The target was an addiction module toxin of the RelE/StbE family, from Coriobacteriales.

Target sequence: MFEIKVEAQFKVDYKRTMRMHPQLKSEFKAAVAELVAHGSLPAEYGAHELSNPGGNYNGHIDFHLSDGLVDVVVLYLPHKTNPMIRLVRMGTHQELFQGPLG

Starting nanobody (VHH), numbered sequentially along the chain: QVQLVESGGGLVQPGGSLRLSCAASGFPFSGLIIESMGWFRQAPGQGLEAVAAISILFELTYYADSVKGRFTISRDNSKNTLYLQMNSLRAEDTAVYYCAASTRSTFSLGYNYDYWGQGTLVTVSS

In silico complex, binder last:
Amino acid sequence: MFEIKVEAQFKVDYKRTMRMHPQLKSEFKAAVAELVAHGSLPAEYGAHELSNPGGNYNGHIDFHLSDGLVDVVVLYLPHKTNPMIRLVRMGTHQELFQGPLG
Amino acid sequence: QVQLVESGGGLVQPGGSLRLSCAASGFPFSGLIIESMGWFRQAPGQGLEAVAAISILFELTYYADSVKGRFTISRDNSKNTLYLQMNSLRAEDTAVYYCAASTRSTFSLGYNYDYWGQGTLVTVSS
Repeated sequence: MFEIKVEAQFKVDYKRTMRMHPQLKSEFKAAVAELVAHGSLPAEYGAHELSNPGGNYNGHIDFHLSDGLVDVVVLYLPHKTNPMIRLVRMGTHQELFQGPLG
Repeated sequence: QVQLVESGGGLVQPGGSLRLSCAASGFPFSGLIIESMGWFRQAPGQGLEAVAAISILFELTYYADSVKGRFTISRDNSKNTLYLQMNSLRAEDTAVYYCAASTRSTFSLGYNYDYWGQGTLVTVSS
């Protein structure tokens, strides 16, 4: 079993995202249940590690939730040594990665 | 002033049912927000075992394999009251049951609970 640590910003992101896209709630809950049970996600979630050395989210893992109209990214970070996962950010690609030249 | 109080324990025959309640009080007055709650149990001569847990933010529930399909954890959203509906009780369910709560932004079936009740005894016997 894995411990889930929820970043303060993730709480804000989650509440915003679920207000705007409440139909994603069940898929998100299923994904978190997998993370608690196994520390990883089944292949169908398409989770992959971000490999951008020096970038803000280097080493974070993202996966996607979709309702057919919007694609929502969830960023999480496994702890290096403990069975713990940090939920870091949630939102559309534009919300999370917009403004790379700013 | 922060307090968790369990109730609903007692003697019941195998196959019977009980509903445990846990009333949480004092948290708002202390500026504390409950993020997760859980039920734990300790049988005589044994260690503490996690039974079920609930995440308030995500509305997720978790169960030990030994109780899946028989026990249901639930919460009254307005009262900070946690419930455990125990159906199809077996002799091995005999234990002192504890309510626990965490105000940290974490949850698990582990030992990450900072506030504990005093326990309520459940005895399943013929």

Every structure and binding outcome described here was computed, and none was measured.

The first design made the swap Phe58Gly in the binder's CDR2, and was predicted to weaken binding greatly. The phenylalanine ring had rested among target Val6, Phe10, Tyr14, Phe28 and Leu87, a hydrophobic cluster formed by helices and strands. With glycine, no reliable bound structure emerged. Removing the side chain probably left that cluster uncovered, and may also have loosened the loop. The starting nanobody remained the parent sequence.

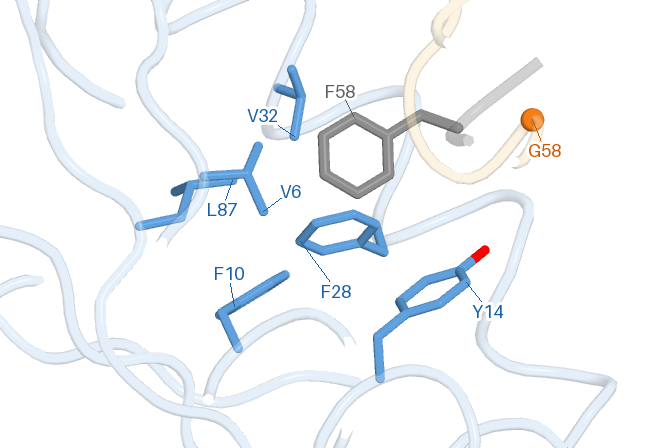
Phe58Gly is shown with target Val6, Phe10, Tyr14, Phe28, Val32 and Leu87, with the old residue gray, the new one orange and the target's residues blue. Throughout, dashed lines are the polar contacts of just the one model drawn; the text counts only contacts that most of the models share.

Glu59Asp, also in CDR2, left predicted affinity about the same. Glutamate had formed a salt bridge with target Lys25 and a backbone hydrogen bond to target Lys29. The shorter aspartate kept the hydrogen bond and moved its salt bridge to Lys29. These lysines lie one helical turn apart, and either seemed an adequate partner for an acid. The swap was not carried forward.

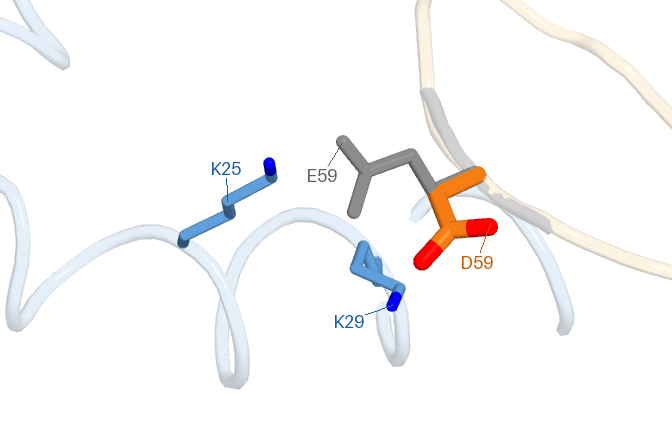
Glu59Asp is shown beside target Lys25 and Lys29.

In CDR1, Glu35Tyr was strongly disfavored by the calculation. The glutamate had paired with target Lys11, and the tyrosine design could not be placed on the target with confidence. The lost charge pair, the bulk of the ring, or both could have been responsible. The parent sequence kept Glu35.

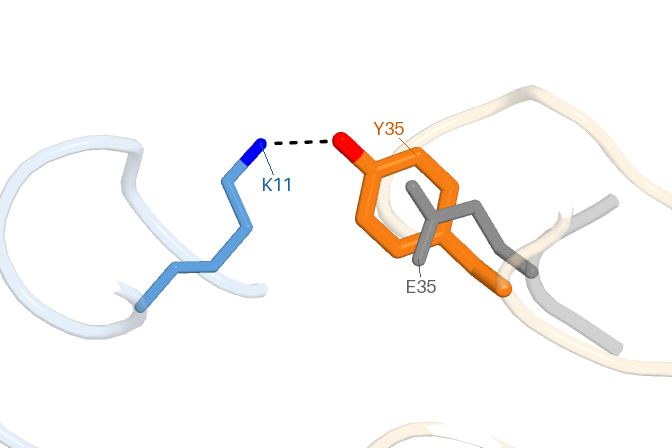
Glu35Tyr is shown beside target Lys11.

The next design combined Phe58Tyr with Ser105Arg in CDR3. It was predicted to destabilize the complex and was set aside. Binder Ser105 had lain against target Val6, sharing a backbone hydrogen bond with it, and had also hydrogen-bonded to target Lys11. The new binding geometry was uncertain. A hydroxyl in the hydrophobic cluster and a long positive side chain near Lys11 were both plausible costs, but their effects could not be separated.

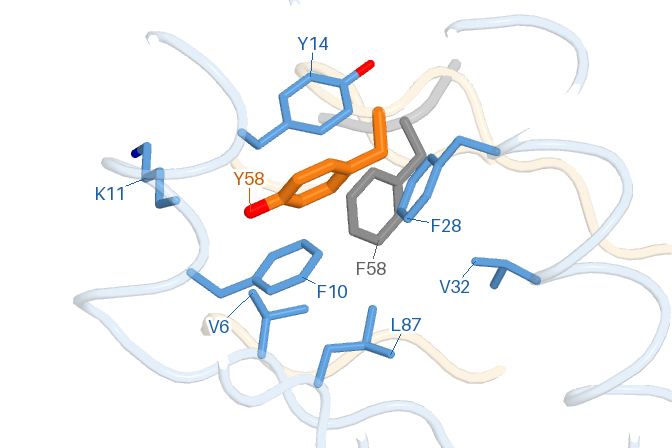
Phe58Tyr is shown among target Val6, Phe10, Lys11, Tyr14, Phe28, Val32 and Leu87.

With Leu57Tyr in CDR2, predicted affinity was much lower. Leucine had fitted against Lys11, Tyr14 and Lys15 on a target helix, where an aromatic ring and the lysines' hydrocarbon stems can offer a nonpolar surface. Tyrosine gave no dependable model of the complex, perhaps because its ring was too large for that spot. Leucine stayed.

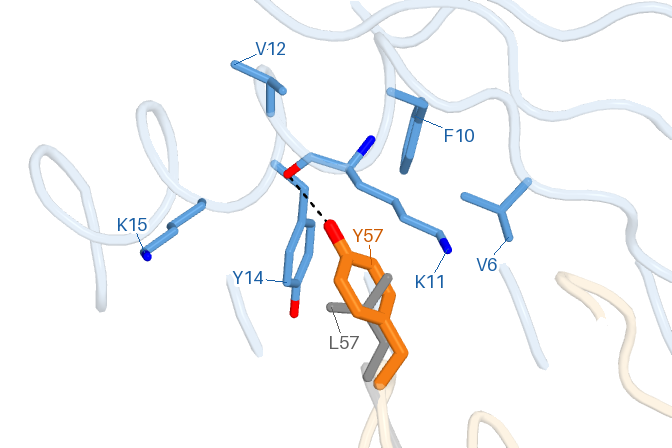
Leu57Tyr is shown with target Val6, Phe10, Lys11, Val12, Tyr14 and Lys15.

Thr61Ala, further along CDR2, was predicted to strengthen binding. Neither threonine nor alanine made a persistent contact with the target, so the contacts did not explain the gain, although an indirect effect on the loop was possible. This design became the parent sequence.

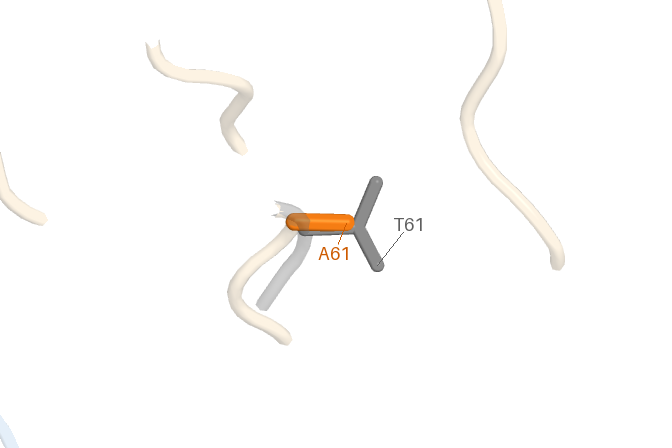
Thr61Ala is shown with no target residue near enough to draw.

On that background, Leu57Asn was predicted to destabilize the complex severely and was dropped. The leucine's contacts along the target helix gave way to an uncertain placement of the whole binder. Asparagine is close to leucine in size but polar, which suggested that the position needed hydrophobic character as well as a suitable volume.

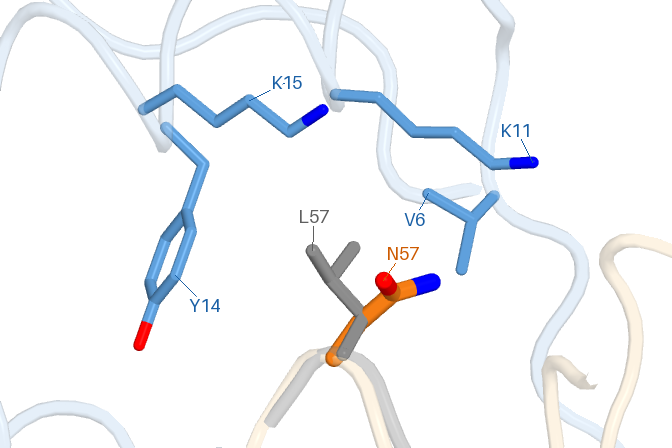
Leu57Asn is shown with target Val6, Lys11, Tyr14 and Lys15.

Two CDR3 swaps, Phe107Leu and Tyr111Leu, were made together and were favored by the calculation. Binder Leu107 kept the backbone hydrogen bond with target Ile4 and also nestled against that residue, while position 111 had no lasting contact before or after. Nearby, binder Ser105 exchanged its hydrogen bonds with target Val6 and Lys11 for one with Glu3. Binder Thr106 gained a backbone bond with target Ile4 and contact with Val6, and binder Tyr62 lost touch with target Val36. The loop appeared to have resettled along the target's strand, though neither swap could be credited alone. Both entered the parent sequence.

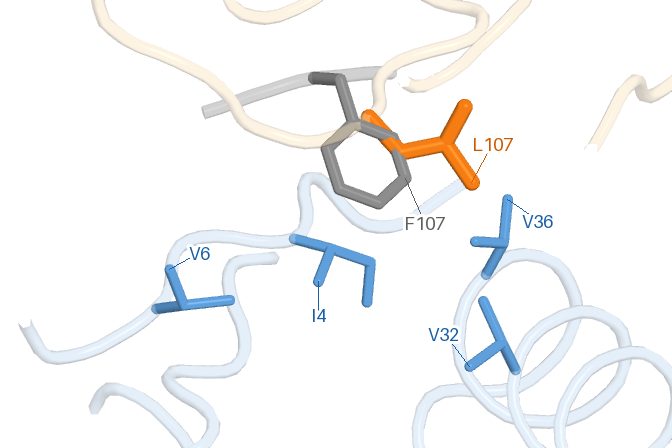
Phe107Leu is shown with target Ile4, Val6, Val32 and Val36.

Predicted affinity was far lower after Phe58Ile. In the parent sequence, Phe58 had touched target Ile4, Val6, Tyr14, Phe28, Val32 and Leu87, with backbone hydrogen bonds to Tyr14 and Lys25. Isoleucine reached only Phe28, and the CDR3 contacts shifted again. Hydrophobicity alone seemed insufficient, since a shorter, branched side chain could not span the cluster as the flat ring had. Phe58 was retained.

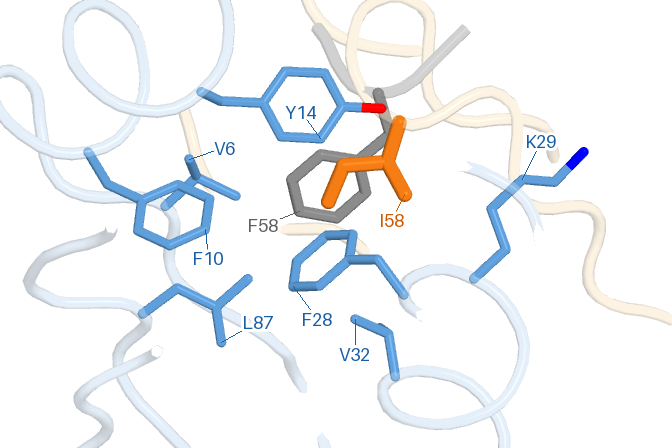
Phe58Ile is shown among target Val6, Phe10, Tyr14, Phe28, Lys29, Val32 and Leu87.

The CDR2 swap Leu60Arg was predicted to weaken binding sharply and was discarded. Leucine had lain against target Lys25, Phe28 and Lys29, whereas the arginine design had no well-defined bound position. Placing a positive charge between two lysines probably added repulsion while giving up nonpolar contact.

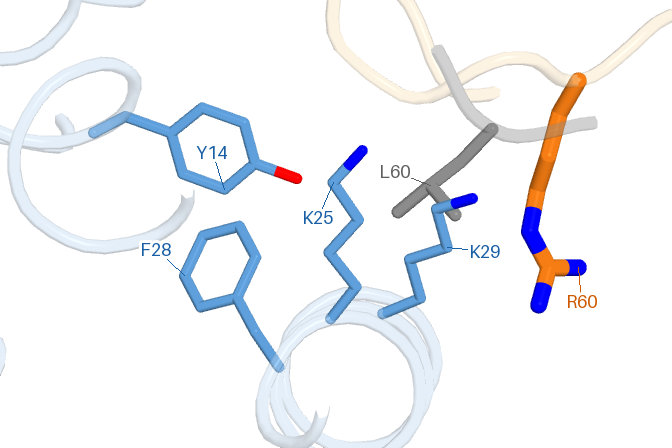
Leu60Arg is shown with target Tyr14, Lys25, Phe28 and Lys29.

A design pairing Glu59Arg with the reversion Leu107Phe was heavily disfavored by the calculation. Binder position 59 lost its salt bridge with target Lys25 and made only a backbone hydrogen bond to Lys29. Binder Phe107 kept the contacts with target Ile4 and added Val32 and Val36, while the backbone pairing shifted from binder Thr106 to Ser105. Reversing a charge beside two lysines was a likely cost, but the reversion could also have contributed despite its extra contacts. Neither swap was kept.

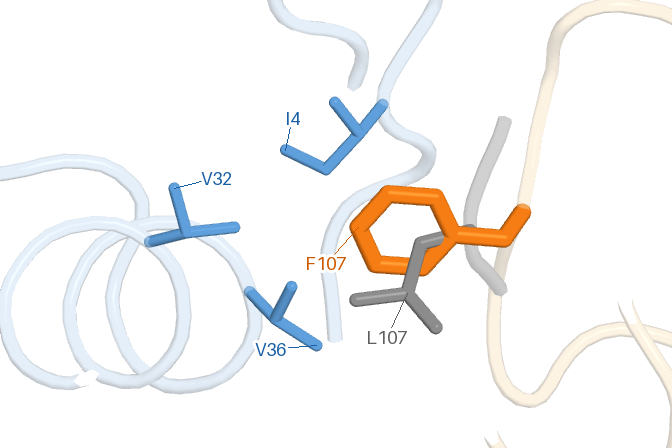
Leu107Phe is shown with target Ile4, Val32 and Val36.

Ser30Ala in CDR1 and Asn112Asp in CDR3 together gave lower predicted affinity. Binder position 30 had no consistent target contact in either form. Binder Asn112 had hydrogen-bonded to target Glu3, and aspartate instead put a negative charge near that acid. Repulsion was the more visible explanation, though it was not tested alone. Binder Tyr62 regained contact with target Val36, but the design did not replace the parent sequence.

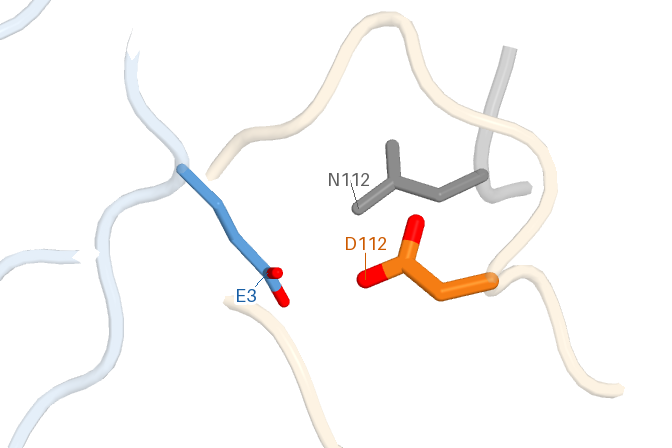
Asn112Asp is shown beside target Glu3.

Leu57Ile was predicted to weaken binding. Leucine had contacted target Val6, Lys11, Tyr14 and Lys15, and its isomer retained only Lys11. Branching closer to the backbone apparently spoiled the fit. Taken with the tyrosine and asparagine designs, this pointed to a need for both the shape and the nonpolar character of leucine, which stayed in place.

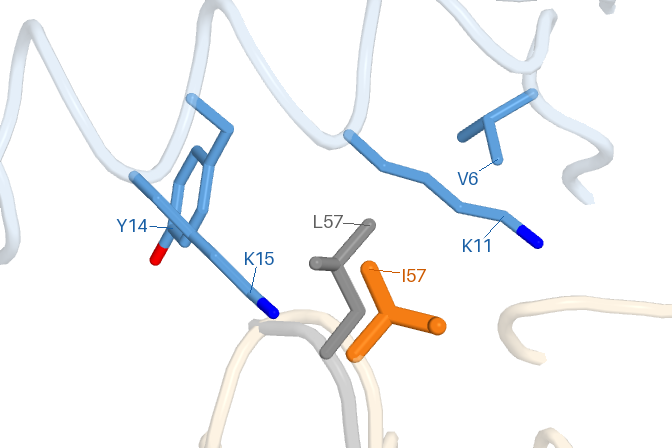
Leu57Ile is shown with target Val6, Lys11, Tyr14 and Lys15.

The CDR3 swap Arg104Asp made no appreciable difference to predicted binding. Arginine had only grazed target Lys5, whereas aspartate formed a salt bridge with it, and binder Tyr62 picked up target Val36. The new charge pair may have done little more than repay the cost of shedding water from both groups. The parent sequence was unchanged.

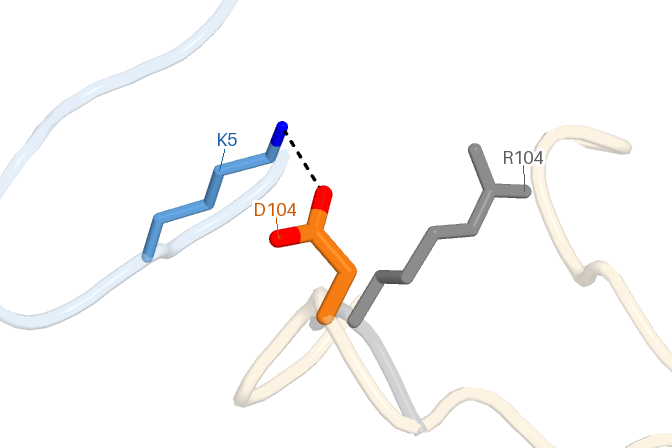
Arg104Asp is shown beside target Lys5.

Tyr62Leu in CDR2 was predicted to stabilize the complex. Tyrosine had leaned on target Lys29 and Ala33 and hydrogen-bonded to the Lys29 backbone. Leucine sat further along that helix, against Ala33 and Val36, whose small nonpolar side chains probably suited a compact aliphatic partner. Binder Ser105 also left target Glu3 and recovered its interactions with Val6 and Lys11, while binder Thr106 gave up its backbone bond with target Ile4 and its contact with Val6. This design became the parent sequence.

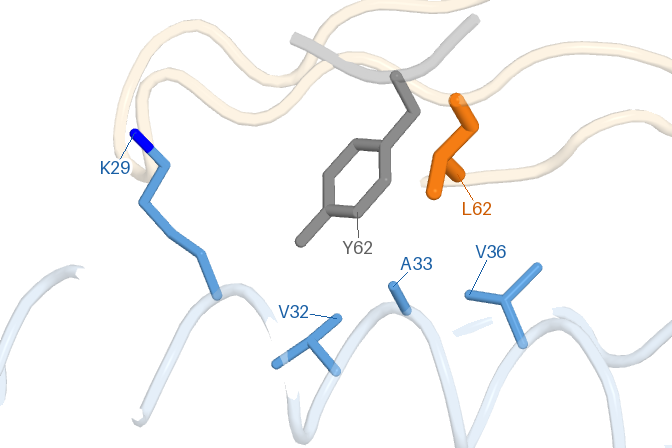
Tyr62Leu is shown with target Lys29, Val32, Ala33 and Val36.

When Phe58Tyr was combined with Ser105Thr, predicted affinity was much lower. Binder Tyr58 stayed in the hydrophobic cluster but lost target Leu87. Binder Thr105 kept the backbone bond with target Val6 without packing against it, and hydrogen-bonded to Lys5 instead of Lys11. Among other shifts, binder Glu59 moved its salt bridge from target Lys25 to Lys29, and binder Leu62 lost target Ala33. Both designs containing Tyr58 had fared poorly, consistent with a cost for burying its hydroxyl, but both had also altered position 105, so the cause stayed open. The pair was dropped.

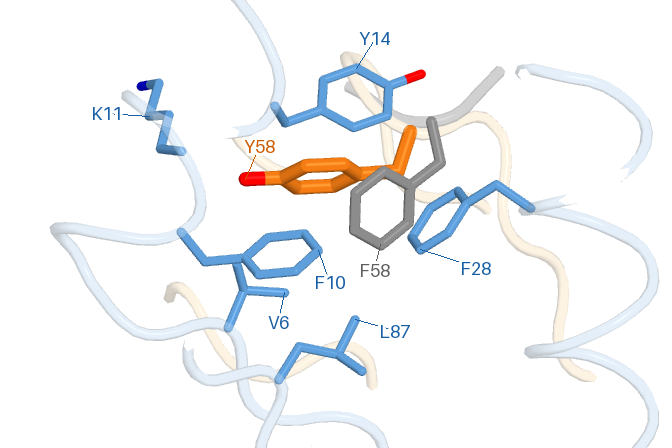
Phe58Tyr is shown among target Val6, Phe10, Lys11, Tyr14, Phe28 and Leu87.

Glu35Gln together with Glu59Tyr was predicted to destabilize the complex greatly. The binder's two glutamates had formed salt bridges with target Lys11 and Lys25, respectively, and without them no trustworthy bound arrangement was found. Neutralizing both acids probably spoiled the charge match with this lysine-rich face, though the share due to each swap was unknown. Both glutamates were retained.

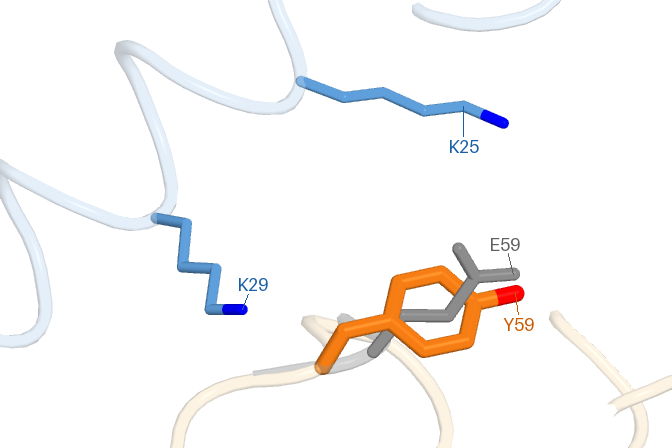
Glu59Tyr is shown beside target Lys25 and Lys29.

Leu62Phe was strongly disfavored by the calculation and was not adopted. Leucine had touched both Ala33 and Val36 of the target, while phenylalanine kept only Val36. A rigid ring seemed to fit this stretch of helix less well than leucine, and phenylalanine also lacked the hydroxyl that had allowed the earlier tyrosine a hydrogen bond. The modest change in contacts did not fully explain so large a drop.

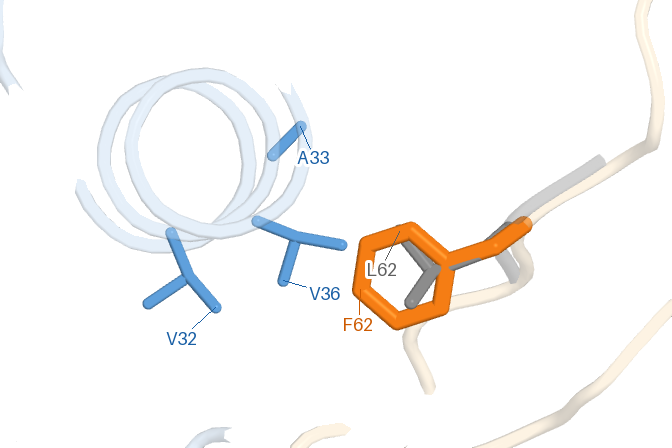
Leu62Phe is shown with target Val32, Ala33 and Val36.

The best design overall carried Thr61Ala, Tyr62Leu, Phe107Leu and Tyr111Leu. Its predicted affinity was far higher than that of the starting nanobody, and its interface was modelled with confidence.

Final sequence: QVQLVESGGGLVQPGGSLRLSCAASGFPFSGLIIESMGWFRQAPGQGLEAVAAISILFELALYADSVKGRFTISRDNSKNTLYLQMNSLRAEDTAVYYCAASTRSTLSLGLNYDYWGQGTLVTVSS

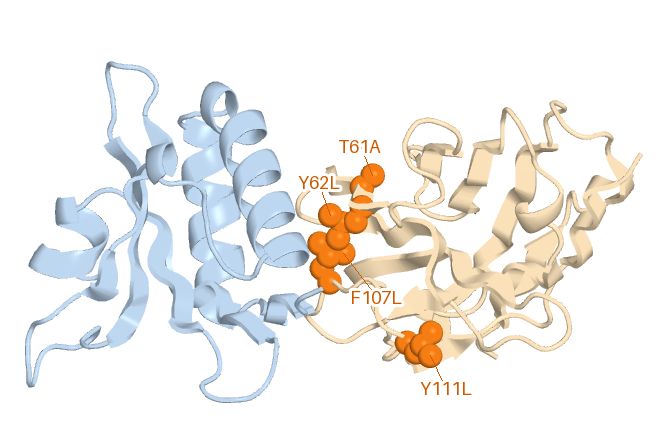
The whole final complex is shown with the target pale blue, the binder pale orange and the side chains that differ from the start as orange spheres.

The predictions favored a binder with a closely fitted hydrophobic center in CDR2. Phenylalanine at 58 spanned target Val6, Phe10, Tyr14, Phe28 and Leu87. Around it, leucines covered the target's helices: binder Leu57 against Lys11, Tyr14 and Lys15, binder Leu60 against Lys29 and Val32, and binder Leu62 against Ala33 and Val36. Acids were favored opposite the target's lysines, with glutamate at 35 facing Lys11 and either glutamate or aspartate at 59 facing Lys25 or Lys29.

In CDR3, the favored arrangement ran along the target's N-terminal strand. Backbone hydrogen bonds joined binder Ser105 to target Val6 and binder Leu107 to target Ile4, with the small serine also bonding to target Lys11. Binder Thr106, Ser108 and Leu109 covered target Lys5, Glu3 and Met1. Leucines at 107 and 111 were favored as a pair, and alanine at 61 helped without any steady contact.

The calculations argued against shrinking binder residue 58, changing the shape or polarity of 57, and placing tyrosine at 35, arginine at 60 or an aromatic ring at 62. Paired swaps gave less certain warnings against tyrosine at 58, larger side chains at 105, loss of the acid at 59 and an acid at 112 near target Glu3. An added salt bridge at 104 brought no predicted gain. Overall, the predictions favored keeping the existing charge pairs and matching each nonpolar side chain to the shape of the surface beneath it.